# Exploring a minibinder's interface with YjbR

The target, YjbR protein from Actinomycetes: MTGESDDSDVVDPRIVARIRAICTGFPEVVEQRAWVGDRWRIRAATFAHVLLVSHGAPASYARAIGSDDIAVPVLTFSSAPPEIDALERIGLPFFRPRWSASVLGMVLPDPAAIDWDEVVELLTESYCLRAPCRLAALVDRPGD

The starting minibinder, 63 residues long: SEDERYDRAYRFFERFMREYLRRNGLRPYDPDRDDEDGEDVFDFQDEDFFYFFFDVLEELLRQ

Here is the predicted structure of the unmutated complex.
């Protein structure tokens, strides 16, 4: 009757599809399944990872966002120190996964409430930080 | 504090991985070396690896 009742362990496919469209618009991006969620890579580097934080897992993410009972979709990405400082001061929806000094996370609201222009900006910067310089140069960056 | 414990764990992990890479002939990912084949390259931001390592470490630190 209902195969949907167990879908609390996956991110809403509408969110994943929009993130995929953004990420695959950059040069030479490869999509892969991660152990948890989906990731997008350039060469040997991950620049975007979408996952569901649920049932207190991953524990470092659940602790950082203060949500341990409700499934929460998150997007993680690479960021430069000034942006990390600025976004961490904002707090949620931004958080720091504690396992890396160069990675930020963002809690995603319902699909209709996501600021996709902001996601594009964050993922564009992440891609450009991780990609070889000649590929990063092919990407139009906001604000210049 | 909890932040200090995570900082120490990260520094330990970084030292461990630096030695591991050296002993196994692996190199950290470097975007400035675009012609790398990727097989001997490790990304320090590999979320799968850190999921396993830090979630185990988190459980030990919960004491």

The target site combines positively charged arginines (Arg39, Arg43, Arg63, Arg98, Arg130 and Arg134), the aromatic rings of Trp35 and Trp99, and polar groups at Thr46, Ser60 and Ser78. The binder meets it with two helices and the acidic loop between them.

All structures and binding outcomes here are computed predictions, not measurements. Each variant is compared with its parent, the best design up to that point.

## D55M+R62W

Problem: Should I expect D55M+R62W to boost binding?

Solution: No, expect a decline, so the parent stays. In the binder's second helix, Asp55 hydrogen-bonds to the target backbone at Ala59 and Ser60, a job methionine does poorly. Replacing binder Arg62 removes a like charge near target Arg63, but any relief seems insufficient. The variant cannot be placed reliably on the target.

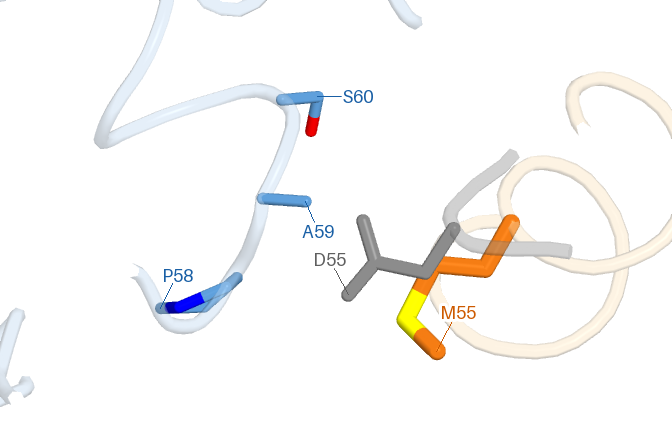
D55M beside target Pro58, Ala59 and Ser60, with the old side chain gray, the new one orange and target residues blue. Throughout, dashed lines are the polar contacts of just the one model drawn; some don't hold up in repeat predictions, and the text doesn't count them.

## Y6F+D48G

Problem: Rate the predicted effect of Y6F+D48G: helps, hurts, or neutral?

Solution: It hurts, and the parent is kept. Binder Tyr6 only grazes the target, whereas Asp48 forms a salt bridge with target Arg39 and hydrogen-bonds to the Trp35 backbone. Glycine removes that carboxylate and may loosen the second helix, although no dependable complex emerges to show this.

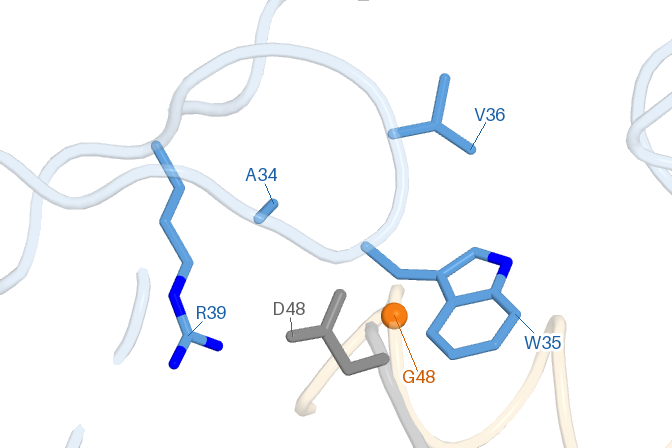
D48G with target Ala34, Trp35, Val36 and Arg39.

## D46K+E47D

Problem: How would you describe the expected impact of D46K+E47D on binding?

Solution: Negative, most likely, and neither change is kept. Binder Asp46 and Glu47, where the loop enters the second helix, both pair with target Arg39. Lysine reverses one charge and aspartate shortens the other's reach. Repulsion is plausible, but the new contacts are uncertain.

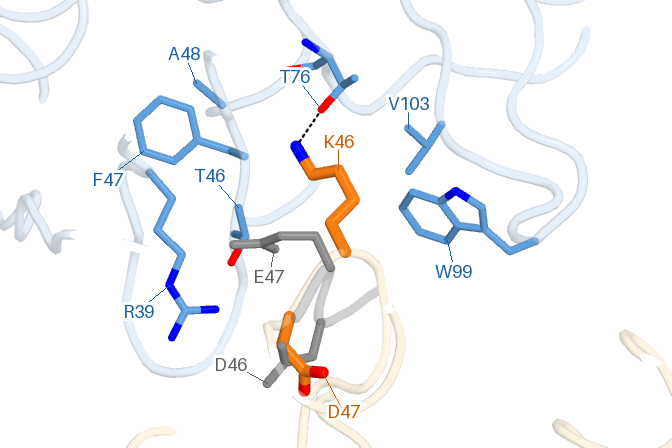
D46K+E47D near target Arg39, Thr46 and Trp99.

## D34L+R62H

Problem: Would D34L+R62H be expected to bind better or worse than the parent?

Solution: Worse than the parent, which stays. Asp34 in the binder's loop bridges target Arg43 and Arg134, and leucine can pair with neither. That loss may outweigh having less positive charge at binder position 62, beside target Arg63. The variant's placement is unresolved.

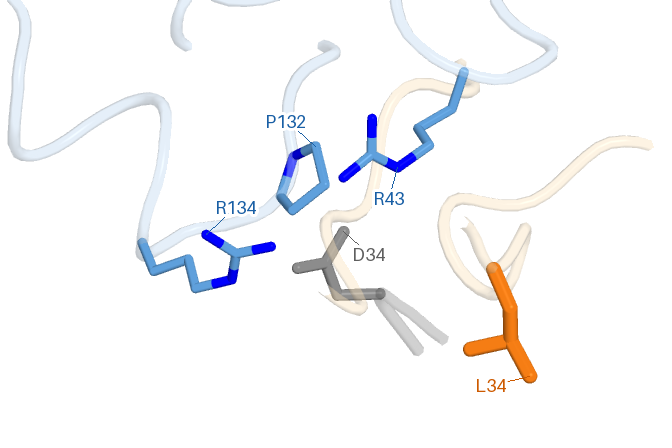
D34L overlaid on the parent's pose, with target Arg43, Pro132 and Arg134.

## E47P

Problem: Does E47P improve modelled complementarity with the target?

Solution: Yes, predicted binding improves, making this the parent. Binder Pro47 still rests against target Thr46 and His49, while giving up glutamate's Arg39 salt bridge, Thr46 hydrogen bond and Trp99 contact. Elsewhere, binder Tyr6 gains a hydrogen bond to target Arg63. Proline often suits the start of a helix, so a steadier backbone may repay the lost contacts.

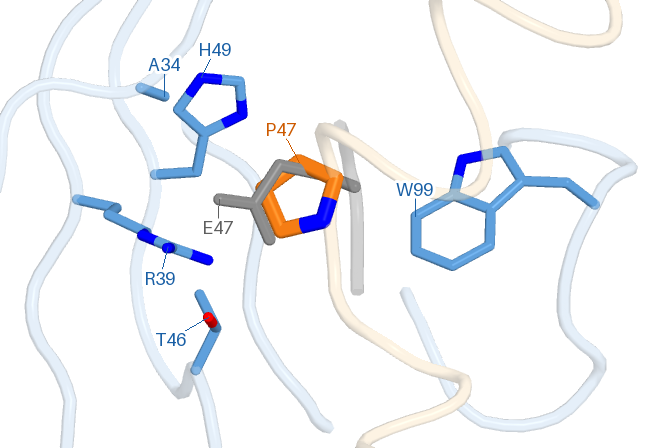
E47P among target Ala34, Arg39, Thr46, His49 and Trp99.

## Y51P+F54E

Problem: Is it true that Y51P+F54E would leave predicted binding unaffected?

Solution: No, it would rise, and both changes carry forward. Binder Pro51 lies against target Trp35, whereas tyrosine met Val36 and Pro58. Binder Phe54 has no consistent partner in the parent, but Glu54 hydrogen-bonds to the target's Ala59 backbone.

The second helix appears to resettle: binder Pro47 and Phe50 gain contacts with target Trp35 as binder Asp48 and Phe52 lose packing there. Target Trp99 gains binder Phe53 and loses binder Gln45. Neither change can take sole credit.

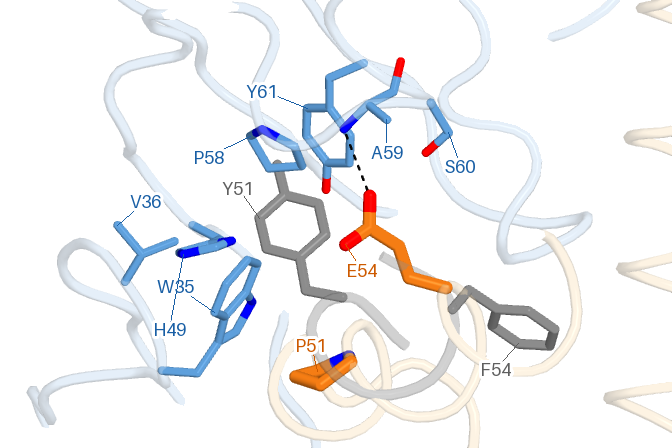
Y51P+F54E with target Trp35, Val36, Pro58 and Ala59.

## Y6K+D34S+D48Q

Problem: Should I expect Y6K+D34S+D48Q to boost binding?

Solution: No, expect a steep decline; the parent stays. The binder loses the acids that pair with target Arg39, Arg43 and Arg134, and its Tyr6 becomes a lysine near target Arg63 and Arg98. No trustworthy complex results, plausibly because all three changes weaken the charge match.

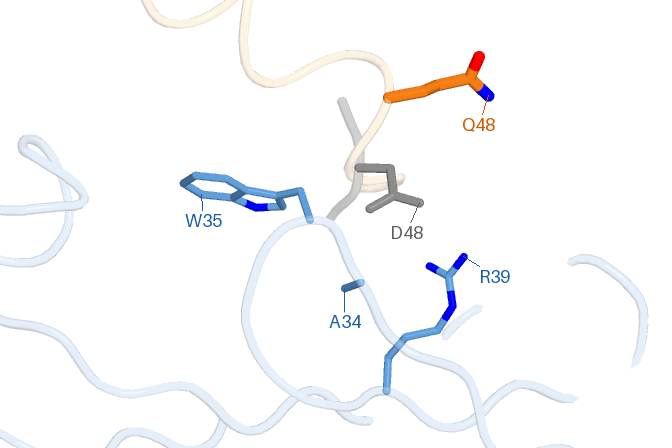
D48Q overlaid on the parent's pose, with target Ala34, Trp35 and Arg39.

## V41I+D43N

Problem: Rate V41I+D43N for predicted binding: helps, hurts, or neutral?

Solution: It hurts badly and is set aside. In the binder's loop, Val41 touches target Ala44, while binder Asp43 pairs with target Arg130 and hydrogen-bonds to the Thr46 backbone. Asparagine keeps the size but loses the charge, and isoleucine adds bulk. With the variant's position uncertain, either could be responsible.

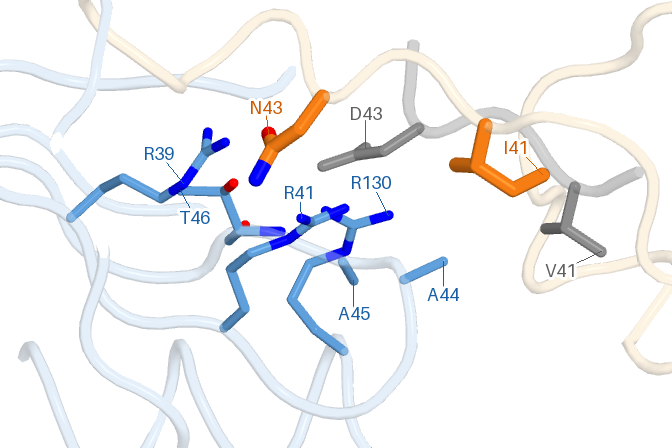
V41I+D43N overlaid on the parent's pose, with target Ala44, Thr46 and Arg130.

## E2Q+D40S+F50E

Problem: How would you describe the expected impact of E2Q+D40S+F50E on binding?

Solution: Positive, most likely, and all three join the parent. Binder Glu50 loses phenylalanine's contacts with target Trp35 and Pro58, stays against Tyr61 and Trp99, and hydrogen-bonds to both the side chain and backbone of Ser60. Binder Glu54 trades its bond to target Ala59 for Ser60 packing and an Arg63 salt bridge.

Binder Gln2 loses glutamate's bridge to target Arg63, and binder position 40 has no lasting contact either way. The new polar network is the likeliest explanation, though F50E is not tested alone.

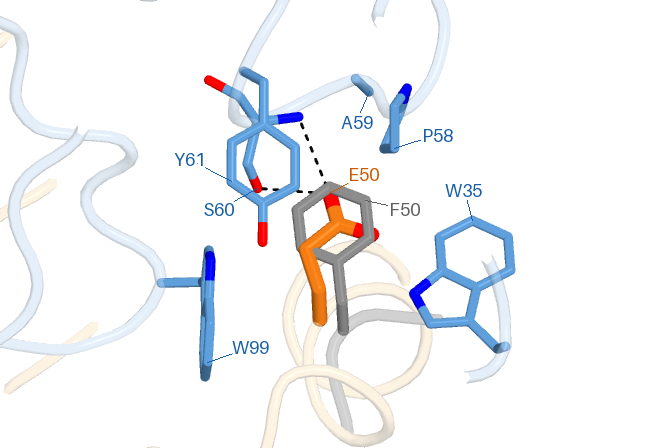
F50E with target Trp35, Ser60, Tyr61 and Trp99.

## D43Y+Q45G+P51A

Problem: Would D43Y+Q45G+P51A be expected to bind better or worse than the parent?

Solution: Far worse, so the parent stands. The binder gives up Asp43, which pairs with target Arg130; Gln45, which hydrogen-bonds to target Ser78; and Pro51, which rests on target Trp35. The variant finds no convincing fit, and the three losses cannot be separated.

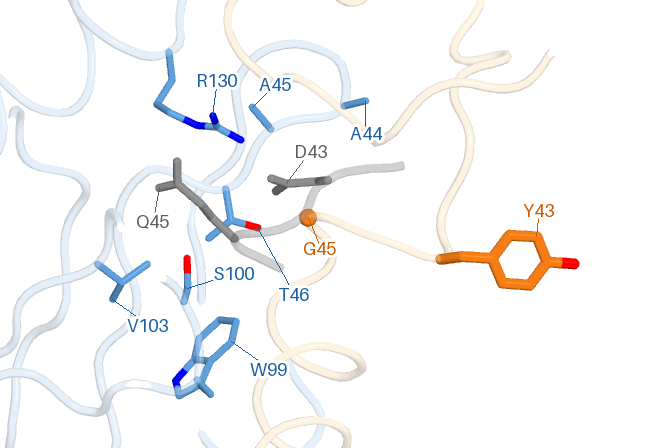
D43Y+Q45G overlaid on the parent's pose, with target Thr46, Val103 and Arg130.

## D3E+G38E

Problem: Does D3E+G38E improve modelled complementarity with the target?

Solution: No, predicted binding is essentially unchanged, and the parent stays. In the first helix, binder Glu3 keeps the salt bridge to target Arg98 but approaches the like-charged Glu88. In the loop, binder Glu38 settles against target Arg43 and Ala44. Gains and costs may cancel.

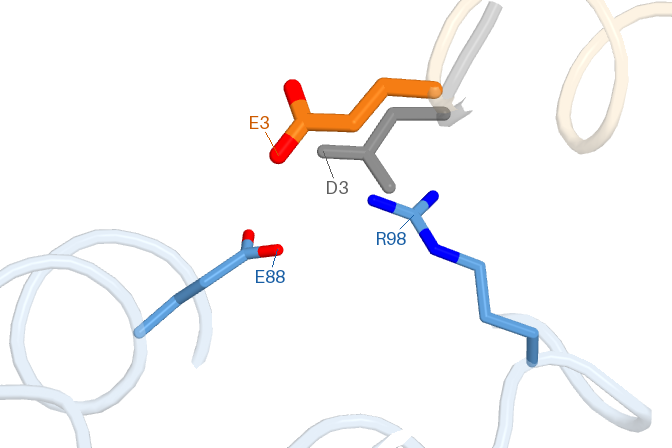
D3E with target Glu88 and Arg98.

## F49N+F53Y

Problem: Is it true that F49N+F53Y would leave predicted binding unaffected?

Solution: No, it would rise, and this variant becomes the parent. Binder Asn49 packs against target Trp99, which phenylalanine only brushed, while binder Tyr53 keeps its ring on target Arg98 and Trp99. Binder Pro47 gains contact with target Ala34, but binder Tyr6 and Glu54 each lose a hydrogen bond. A closer fit around target Trp99 may explain the pair's benefit.

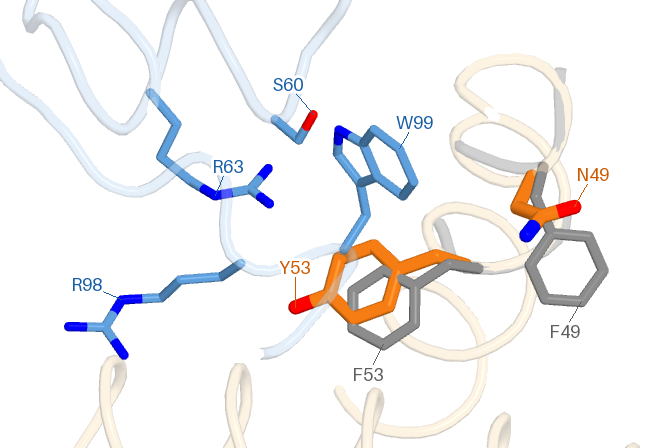
F49N+F53Y with target Ser60, Arg63, Arg98 and Trp99.

## G38E

Problem: Should I expect G38E alone to boost binding?

Solution: No, expect a large decline, so glycine stays. Binder Gly38 has no regular target partner, and the variant cannot be positioned reliably, so contacts do not explain this. The loop may need glycine's flexibility, but any such need depends on context, since D3E+G38E is neutral in the earlier parent.

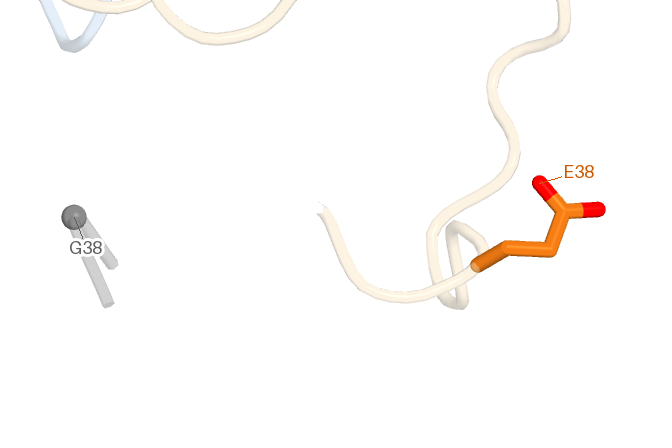
G38E overlaid on the parent's pose, with no target residue close enough to draw.

## Y6V+L57I

Problem: Rate the predicted effect of Y6V+L57I: helps, hurts, or neutral?

Solution: It hurts, and the parent is retained. Binder Tyr6 spans target Arg63 and Arg98, whereas valine reaches only Arg98. Binder position 57 merely skims target Arg63 with either side chain. Lost packing may be the cause, though both new residues are also beta-branched, which helices tend to disfavor.

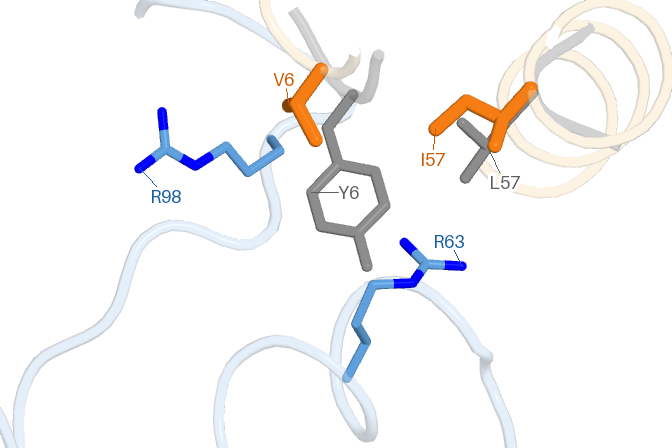
Y6V+L57I with target Arg63 and Arg98.

## Q45D

Problem: How would you describe the expected impact of Q45D on binding?

Solution: Negligible, most likely, so glutamine stays. Binder Asp45 keeps the hydrogen bond to target Ser78, adds others to Ser100 and Ser102, and forms a salt bridge with Arg130. The cost of stripping water from a charged group may offset these extra contacts.

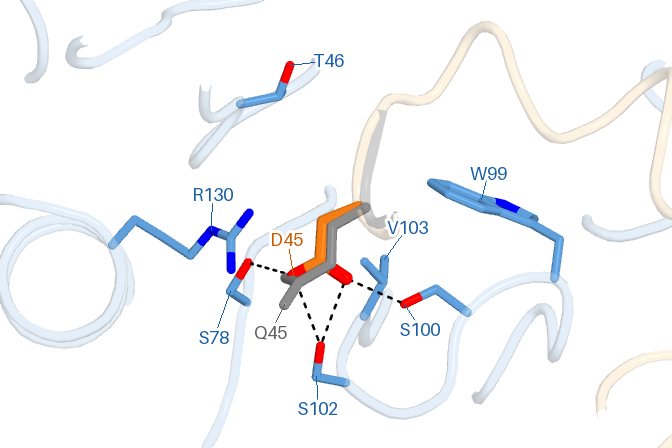
Q45D with target Ser78, Ser100, Ser102 and Arg130.

## P31E+D34G+Y53F

Problem: Would P31E+D34G+Y53F be expected to bind better or worse than the parent?

Solution: Much worse, and nothing carries forward. The binder again loses Asp34, the partner of target Arg43 and Arg134. Its Pro31 makes only glancing contact but may stiffen the loop, and its Tyr53 loses just a hydroxyl. The loop changes are the stronger suspects, though the bound arrangement is unclear.

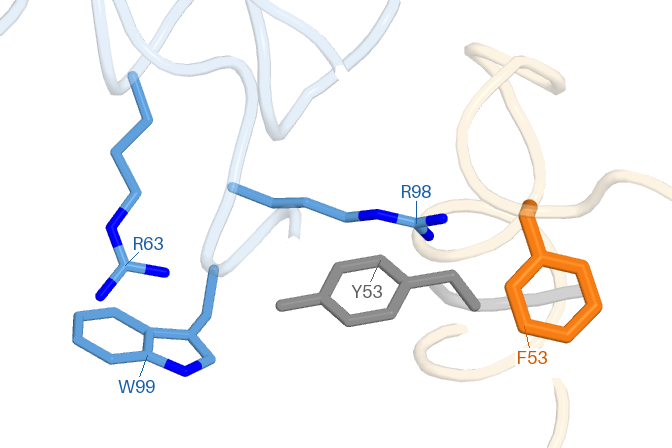
Y53F with target Arg63, Arg98 and Trp99.

## D3E+G38E+F44I

Problem: Does D3E+G38E+F44I improve modelled complementarity with the target?

Solution: No, predicted binding worsens sharply; the parent stays. None of these positions holds the target firmly before or after, yet the binder shifts. Its Asp7 loses a salt bridge to target Arg98, its Gln45 a hydrogen bond to target Ser78, and its Pro47 contact with target Ala34. This suggests an indirect effect, perhaps through loop shape.

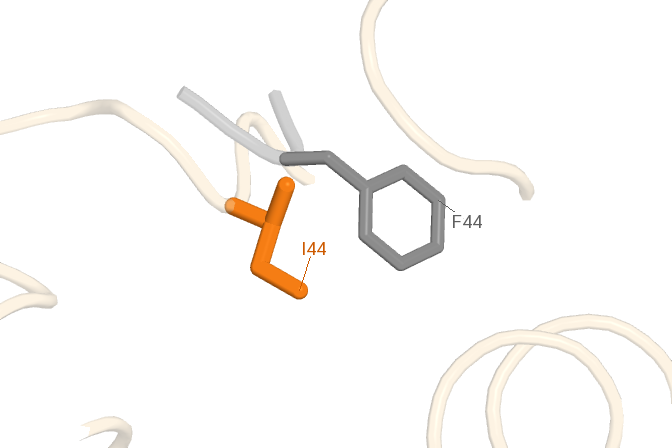
F44I with the parent overlaid on the variant's pose and no target residue close enough to draw.

## P47I

Problem: Is it true that P47I would leave predicted binding unaffected?

Solution: No, it would drop steeply, so proline stays. Binder Pro47 nestles among target Ala34, Arg39, Thr46, His49 and Trp99, and its backbone hydrogen-bonds to target Trp35. Isoleucine yields no credible placement. Since proline outperforms both glutamate and isoleucine, its compact, rigid ring probably matters more than hydrophobicity alone.

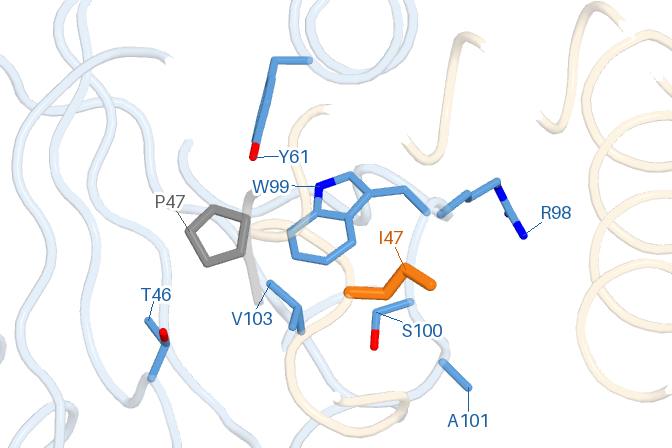
P47I overlaid on the parent's pose, with target Thr46, Tyr61 and Trp99.

## What the target wants from a binder

The best design overall is the F49N+F53Y variant, which also inherits E47P, Y51P+F54E and E2Q+D40S+F50E. It is predicted to bind far better than the starting design, with a confidently modelled interface.

Its sequence: SQDERYDRAYRFFERFMREYLRRNGLRPYDPDRDDEDGESVFDFQDPDNEPFYEDVLEELLRQ

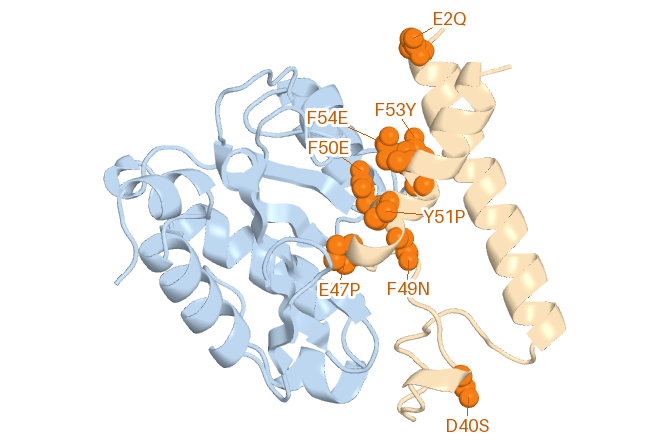
The whole final complex, with the target pale blue, the binder pale orange and side chains that differ from the start as orange spheres.

The predictions favor acids facing the target's arginines: binder Asp34 for Arg43 and Arg134, Asp43 for Arg130, and Asp46 and Asp48 for Arg39. Binder position 45 accepts glutamine or aspartate as a partner for target Ser78.

In the binder's second helix, they favor proline at 47, the only gain traced to a single change. Combined changes support Pro51 against target Trp35, glutamates at 50 and 54 around target Ser60, and binder Asn49 and Tyr53 against target Trp99. From the binder's first helix, Tyr6 spans target Arg63 and Arg98, while the untested binder residues Asp7 and Tyr10 meet target Arg98 and Trp99, respectively.

The predictions argue against neutralizing or reversing the acids at binder positions 34, 43, 46 and 48, or shrinking Tyr6, although each is tested only alongside other changes. They also favor leaving binder Gly38 alone in this design, since even a residue with no steady target contact can matter to the interface.